The starting design is an 80-residue minibinder with three helices and a loop at its tail, and it has no settled position on its target, a MOSC domain-containing protein from Nitrospirota (the sequence may cover just one domain). Every structure and binding outcome here comes from computation rather than experiment.

Target: MKKQKKETGRVVAVCRSPTAGLLKQPEDRILIGRYGVEGDAHAGPKRRSRRTGLVKRNDRQISVVAKEVIDDLQRRFGIAIPHGGFGENILVEGIGDLSNLSEGDQLSFESGVVVEVTEQNEPCANLNVWHKRVLYEVMGKRGIVGVVKKGGTLRPGDAVAIKIGRSRRRSP

Starting design: MTKKEQFLKMKKKLKKLKKILQKLRDKAERTGDEDDFKVYRKFKRYVLKLKIEVKEEFGFEEKKDVLAMMYADGSSDDGY

This is the structural model for those sequences.
Amino acid sequence: MKKQKKETGRVVAVCRSPTAGLLKQPEDRILIGRYGVEGDAHAGPKRRSRRTGLVKRNDRQISVVAKEVIDDLQRRFGIAIPHGGFGENILVEGIGDLSNLSEGDQLSFESGVVVEVTEQNEPCANLNVWHKRVLYEVMGKRGIVGVVKKGGTLRPGDAVAIKIGRSRRRSP
Amino acid sequence: MTKKEQFLKMKKKLKKLKKILQKLRDKAERTGDEDDFKVYRKFKRYVLKLKIEVKEEFGFEEKKDVLAMMYADGSSDDGY
């Protein structure tokens, strides 16, 4: 018996890069370790603020982007954005544009991987390498960042579902 | 109130809120206190919702001022 067609999507691509920067490279699989994607520049228990240089707890271990947002940009502007082009570790489809996710919500993958959302990822000017309007157009739907709750290997084709956090169900 | 007056009022509101957001970020980074980071993130989310409202209310031709509001803190803190 199928569970939920609208609430269940799939992984389109998995990506990593050992260096900081916008572009990550698609892989056949990635290993989600305790603190992010193994071999990825954004993995680790701590991160350094680029603005202040201060080291703090890494609350941005995993980046997830919706293919629907990428597809819309490609169609509207006649451009090509490769997988990993928004710096995402995980490109998903079939669960909407991720704009309704908030801190505490989770992405649960068929492999057993669980990512807990920490915040909506705000676009920065480096996205405009793809087109001068990209930052403007994706405000509020540039994707999410989060922390690893359960690790594992993740591959294109794996199913993914959104699980709404308990605190949001108690909102007035 | 005209569309232009509405835009200028929202621009002014966003400028004020961004200054508050900056103070909250600076406090949280100075203290390292998780409660201060929670306050900062909650306020940041509120400001993001207002930026989205401005995006939806005003068109691309007003864009120079809208982009300035969206770029004004100027920092992708982590390079994503």
């Amino acid at each position: 018996m199928k569970k939920q067609k609208k609430e269940t999507g799939r992984v389109v691509a998995v990506c990593r890069s050992p260096t900081a920067g916008l572009l990550k490279q698609p892989e056949d699989r990635i290993l989600i370790g305790r603190y992010g994607v193994e071999g990825d520049a954004h993995a680790g228990p701590k991160r350094r603020s680029r603005r202040t240089g201060l080291v703090k707890r890494n609350d941005r271990q995993i980046s997830v982007v919706a293919k629907e947002v990428i597809d819309d940009l490609q169609r509207r502007f006649g451009i090509a954005i490769p997988h990993g082009g928004f710096g995402e570790n995980i490109l998903v489809e079939g669960i909407g544009d991720l704009s309704n996710l908030s801190e505490g919500d989770q992405l649960s993958f068929e492999s057993g991987v669980v990512v807990e959302v920490t915040e909506q990822n705000e676009p920065c000017a480096n996205l405009n390498v793809w087109h001068k309007r990209v930052l403007y157009e994706v405000m509020g739907k540039r994707g999410i960042v989060g922390v690893v709750k359960k690790g594992g290997t993740l591959r294109p084709g794996d199913a993914v579902a959104i699980k709404i956090g308990r605190s949001r169900r108690r909102s007035p | 109130m005209t569309k232009k007056e509405q835009f200028l009022k929202m621009k002014k509101k966003l400028k004020k809120l961004k200054k508050i957001l900056q103070k909250l970020r600076d406090k949280a980074e100075r203290t390292g206190d998780e409660d201060d980071f929670k306050v900062y993130r909650k306020f940041k989310r509120y400001v993001l919702k207002l930026k989205i409202e401005v995006k939806e209310e005003f068109g691309f031709e007003e864009k120079k001022d809208v982009l300035a509001m969206m770029y004004a803190d100027g920092s992708s803190d982590d390079g994503y």

Each trial makes one or more swaps in the parent, the best design so far. Swaps are always in the binder, and target residues are identified as such.

Trial 1 makes R25K/M70L/Y71L, the first in helix 1 and the others in helix 3. With the parent unplaced, the old residues have no contacts to assign. The prediction flags a possible affinity loss. Exchanging one positive side chain for another and adding two leucines leaves the binder adrift, so contacts cannot explain the drop.

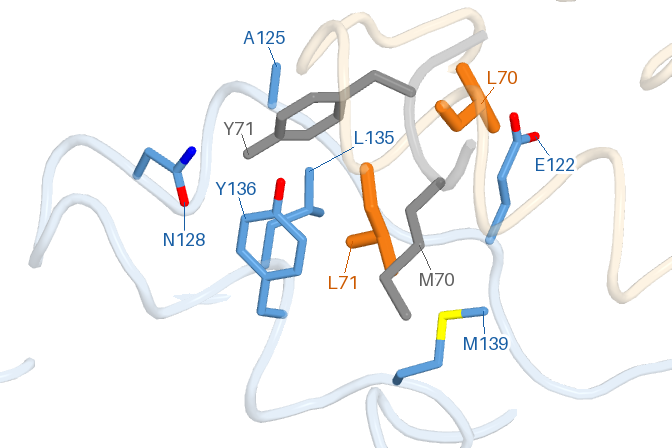
Y71L and M70L, with old side chains in gray, new ones in orange and target residues, including L135, Y136 and M139, in blue. These views use one predicted model apiece and draw its polar contacts as dashes; some don't hold up in repeat predictions, and the text doesn't count them.

Trial 2, K44V/I52A/S76L, removes a charge and shortens a hydrophobic side chain in helix 2, and puts leucine in the tail. The set is predicted to weaken binding. No dependable placement emerges, and the three effects cannot be separated.

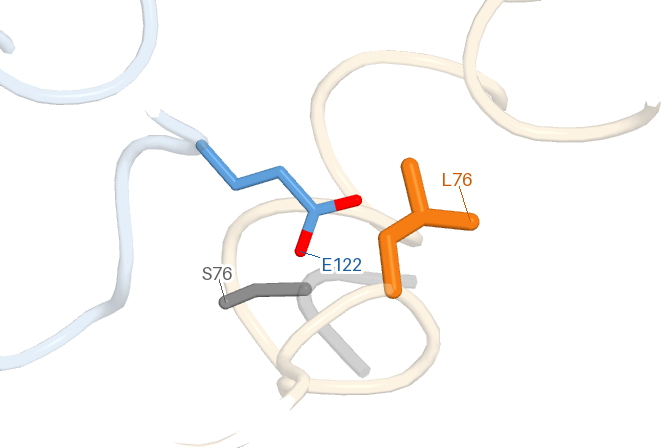
S76L beside target E122, with the parent overlaid on the variant's pose.

Trial 3, R25E/F37Y/G59W, reverses a charge in helix 1, adds a hydroxyl in helix 2 and replaces a flexible loop glycine with a bulky ring. One would expect this variant to bind more weakly than the parent. Its position is too uncertain to suggest why.

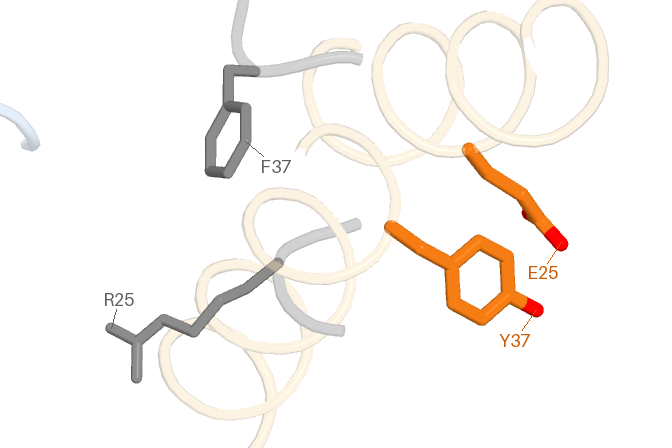
R25E and F37Y, with the parent overlaid on the variant's pose and no target residue near enough to draw.

Trial 4, R25L/E34R/S76G, takes a positive charge off helix 1, turns a helix 2 acid into a base and strips a side chain from the tail. In the computational screen, it is predicted to weaken binding. There is again no defined interface to interpret.

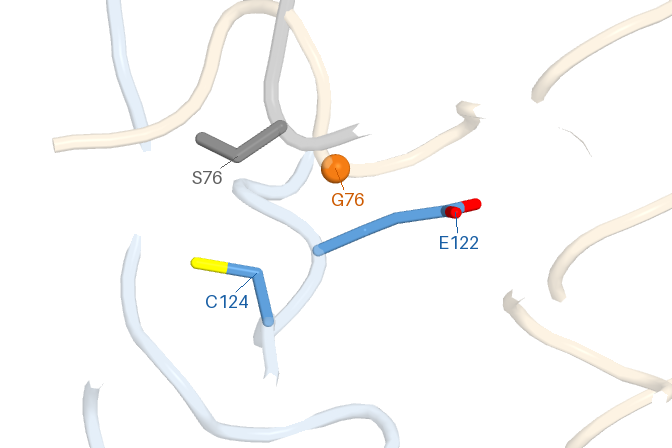
S76G with target E122 and C124.

Trial 5, L48I/F60W/S76L, moves a side-chain branch in helix 2, enlarges a ring in helix 3 and makes the tail more hydrophobic. The computed outcome for engagement of the target is a loss. The added nonpolar bulk does not give the binder a definite seat.

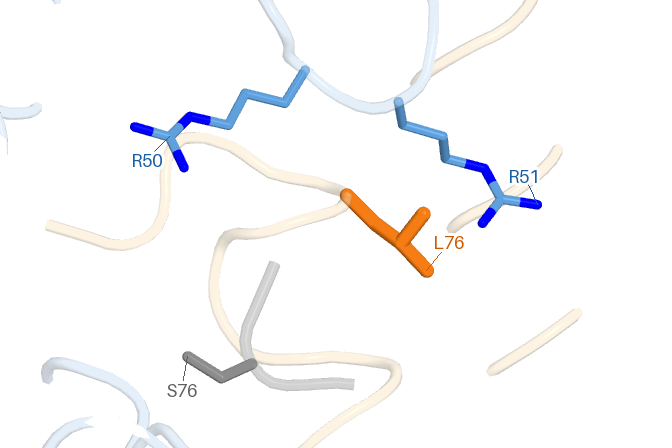
S76L near target R50 and R51, with the parent overlaid on the variant's pose.

Trial 6 is F37M alone, trading an aromatic ring in helix 2 for a flexible chain. The computed flag is a possible affinity loss. Neither version docks reliably, so the ring's role is unclear.

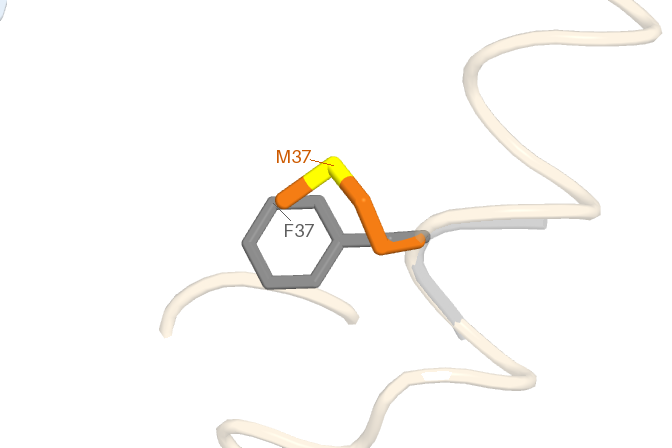
F37M, with the parent overlaid on the variant's pose and no target residue within drawing range.

Trial 7, Y80P, replaces the tyrosine at the tip of the tail with proline. Y80P is predicted to weaken binding, and the starting design remains the parent. Losing an aromatic face and a hydroxyl may matter, though without a trustworthy placement that is conjecture.

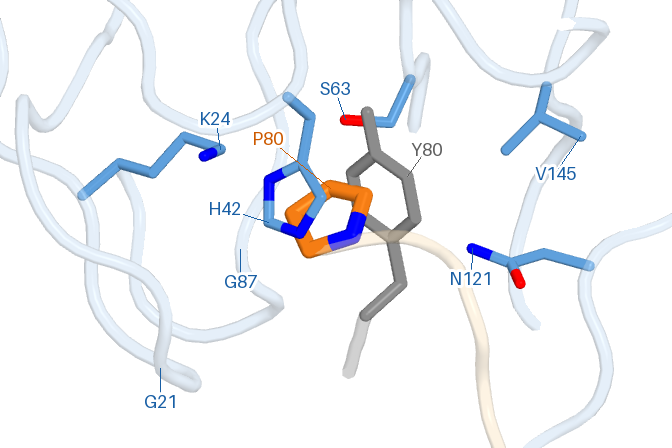
Y80P among target residues including K24, H42, S63 and V145.

Trial 8, K63L, replaces a helix 3 lysine, which has no assignable partner, with leucine. One would expect the variant to bind far more tightly than the parent, and K63L is carried forward. The binder now takes a defined position, with helix 3 against the target helix bearing Y136. L63 itself only grazes that tyrosine, so new packing seems too small an explanation. More likely, removing a positive charge near the target's K132 and R133 lets the helices approach.

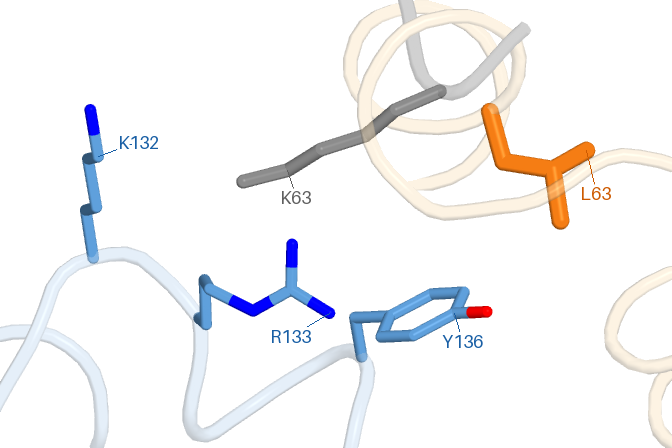
K63L with target K132, R133 and Y136.

Trial 9 makes E29R/G32A/L67Q. In the parent, E29 of helix 1 lies against target K56 and forms a salt bridge with it, loop residue G32 brushes target R57, and L67 of helix 3 rests on target Y136 and M139. The screen predicts much weaker binding. The binder loses its defined position. An arginine facing a lysine and a polar amide on a hydrophobic patch are both plausible causes, but neither is tested alone.

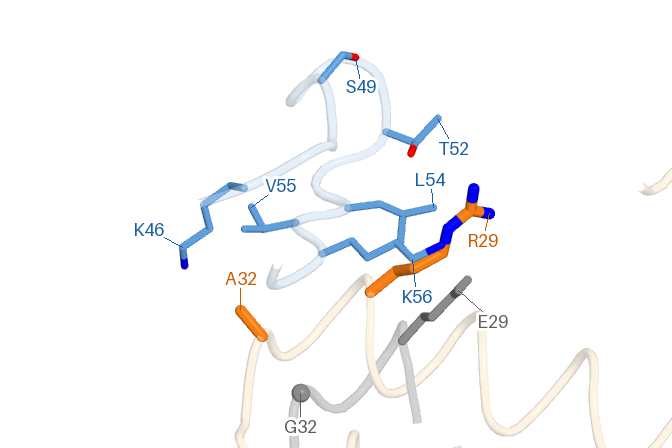
E29R and G32A with target residues including S49, L54 and K56.

Trial 10 makes R30I/L48V/S76Y. L48 in helix 2 sits against target Q120 and G140, while R30 in helix 1 and S76 in the tail have no lasting contact. The modelled outcome for engagement is a large loss. The variant no longer docks in a clear way, and the old contacts do not establish which swap is responsible.

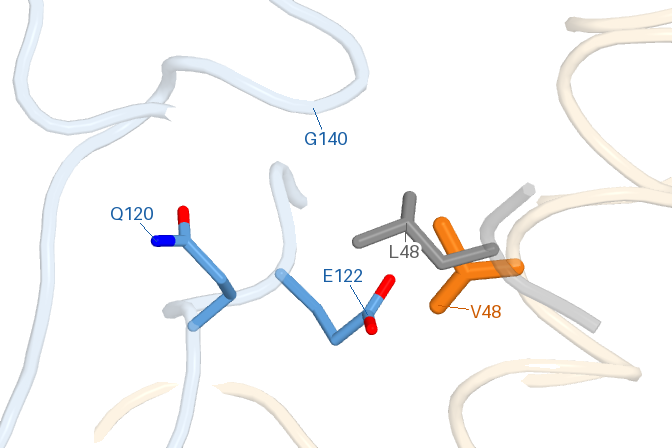
L48V with target Q120, E122 and G140.

Trial 11 makes K51L/D77M/Y80F. K51 in helix 2 forms a salt bridge with target E122. In the tail, D77 pairs with target K56 and hydrogen-bonds to target S49 and the R50 backbone. Y80 nestles among target K24, H42, S63, G87 and V145, with a hydrogen bond to the backbone of target R60. The prediction flags a possible affinity loss.

The binder shifts: L51 just reaches target M139, M77 moves to target P123 and M139, and F80 leans on target R60. Contacts change elsewhere too, with binder R45 giving up its salt bridge to target E103 and hydrogen-bonding to target S102. Each swap removes a polar group, so together they probably erase interactions that hold the binder in register.

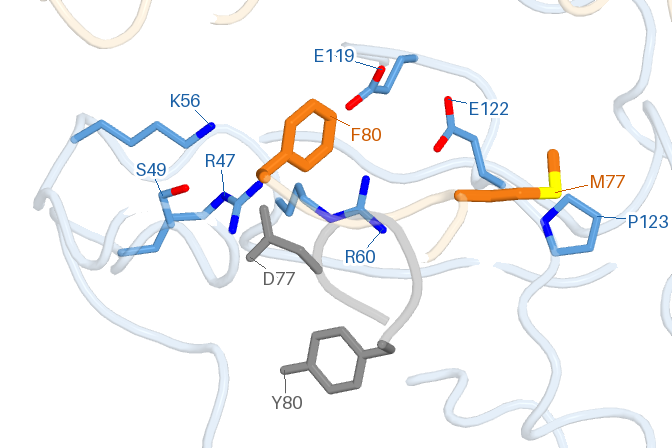
Y80F and D77M with target residues including S49, K56, R60 and P123, the parent overlaid on the variant's pose.

Trial 12, E34D, shortens a helix 2 acid that pairs with target R57 and lies near the like charge of target E103. It is predicted to have little effect on binding and is not kept. D34 holds the salt bridge and avoids the nearby acid, while binder D77 stops resting on target R50. Either length of acid appears to serve here.

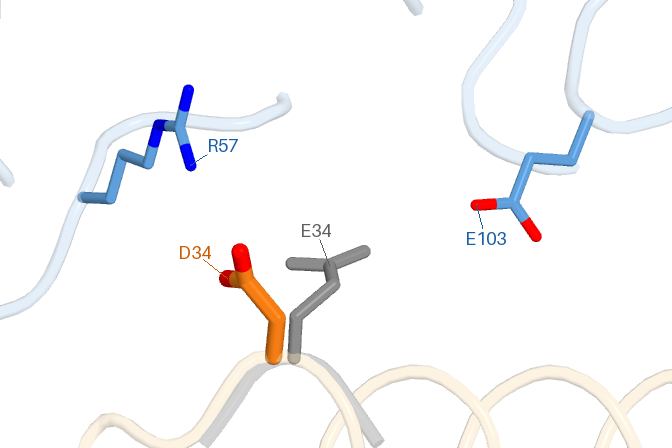
E34D with target R57 and E103.

Trial 13, R41D, reverses a charge in helix 2. R41 forms salt bridges with target D59 and E103, although it also lies near target R57. One would expect the variant to bind more weakly than the parent. D41 now faces target E103 with the same charge, and two further bridges disappear, from binder E34 to target R57 and from binder D77 to target K56. This acidic spot seems to need a positive partner, which may also steady the surrounding pairs.

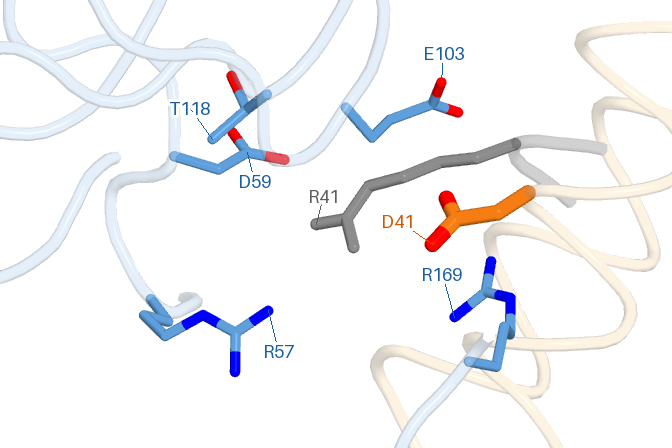
R41D with target residues including R57, D59 and E103.

Trial 14 makes L48V alone, shortening the side chain that meets target Q120 and G140. The screen predicts roughly unchanged binding, and the parent keeps leucine. V48 makes only glancing contact with target E122, so the leucine's packing seems dispensable. The large loss in trial 10 therefore probably comes from R30I, S76Y or the combination of swaps.

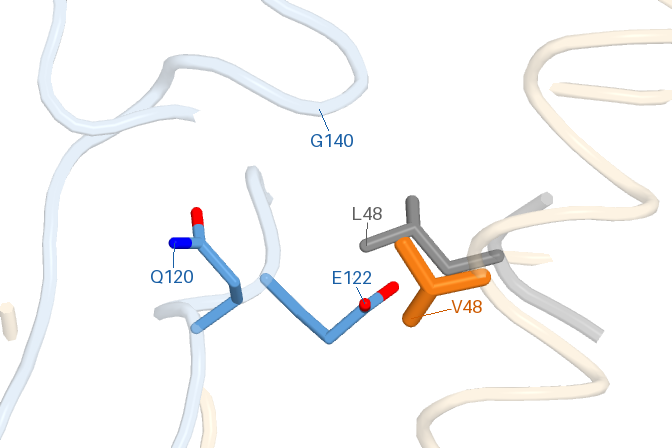
L48V beside target Q120, E122 and G140.

Trial 15, I52M, alters a helix 2 residue that presses against target G140. The computed outcome for engagement is a large loss. M52 has no contacts to read, because the binder's placement becomes uncertain. Glycine lets a partner come right up to the backbone, and the longer methionine may not fit where a compact, branched side chain does.

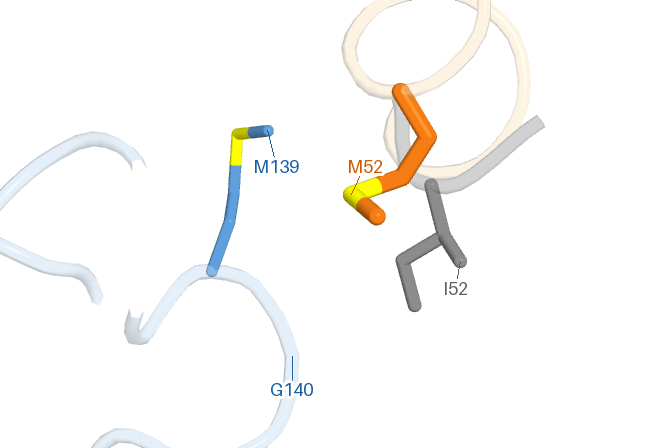
I52M with target M139 and G140.

Trial 16, E29D, shortens the helix 1 acid that touches and pairs with target K56. The prediction flags a possible large affinity gain, and E29D joins K63L in the parent. D29 keeps both interactions with the lysine, and the new contacts appear elsewhere: binder Y71 meets target C124, binder D78 meets target E122, and binder D77 exchanges packing on target R50 for a hydrogen bond to the backbone of target R51. A shorter link to the same partner may settle the binder so that helix 3 and the tail fit better.

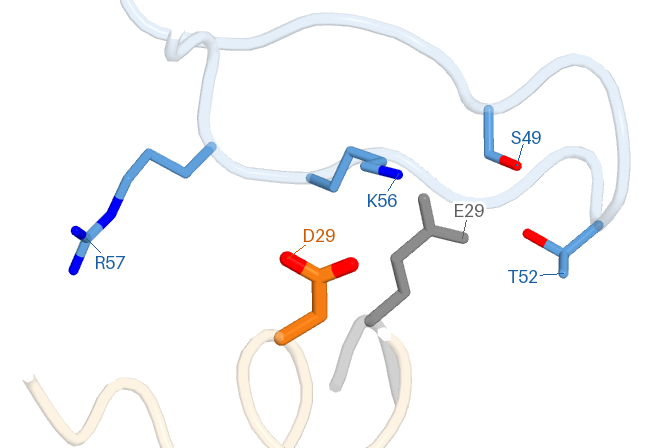
E29D with target S49, T52, K56 and R57.

Trial 17 makes I52V/F60Y/G79S. I52 rests on target G140, F60 in helix 3 lies across target K132, R133 and Y136, and G79 in the tail has no consistent partner. The set is predicted to improve binding, and all three swaps are kept. V52 now sits on target M139, Y60 stays with target R133 and Y136, and S79 reaches target C124. In helix 1, D29 gains contact with target L54, while R25 leaves the like charges of target R47 and K56 for another, target R51, which binder Q22 no longer touches. A closer fit at several places may explain the gain, but no single swap can take the credit.

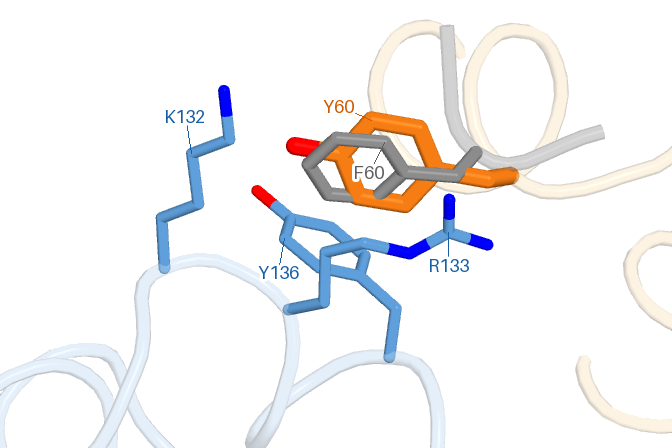
F60Y with target K132, R133 and Y136.

The best design overall is that of trial 17, carrying E29D/I52V/F60Y/K63L/G79S. It has a well-defined modelled interface and is predicted to bind far better than the start.

Final design: MTKKEQFLKMKKKLKKLKKILQKLRDKADRTGDEDDFKVYRKFKRYVLKLKVEVKEEFGYEELKDVLAMMYADGSSDDSY

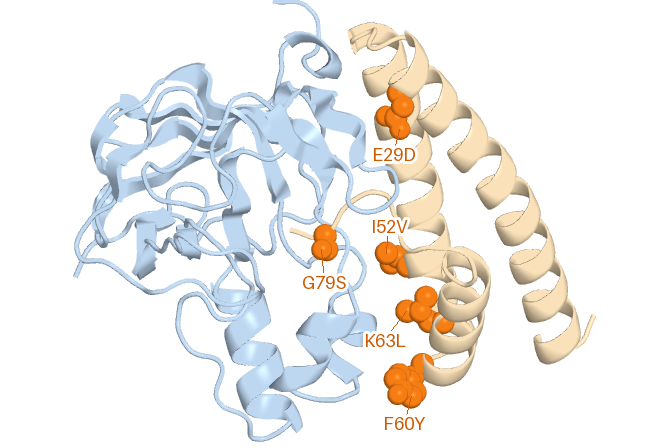
The whole final complex, with the target in pale blue, the binder in pale orange and side chains that differ from the start as orange spheres.

The predictions favor a binder that covers the target's Y136 and M139 region with uncharged, mostly hydrophobic side chains: leucine at binder positions 63 and 67, an aromatic ring at 60, and isoleucine or valine at 52. Position 48 accepts leucine or valine. Lysine at 63 and methionine at 52 are strongly disfavored, and a polar residue at 67 is suspect, though tested only alongside other swaps.

Around that patch, they favor matched charges. Binder position 29 needs an acid for target K56, with aspartate well ahead of glutamate, while either acid at 34 serves target R57. Along helix 2, basic residues meet the target's acids: binder R41 with D59 and E103, binder K44 with E119, and binder K51 with E122. An acid at 41 is best avoided.

In the tail, the favored design keeps D77 for target S49 and K56, D78 for target R47 and R60, and Y80, which lies against target H42, R60, S63 and V145 and hydrogen-bonds to target N89. The predictions argue against making positions 51, 77 and 80 nonpolar together, and favor keeping polar groups wherever the target offers them a partner.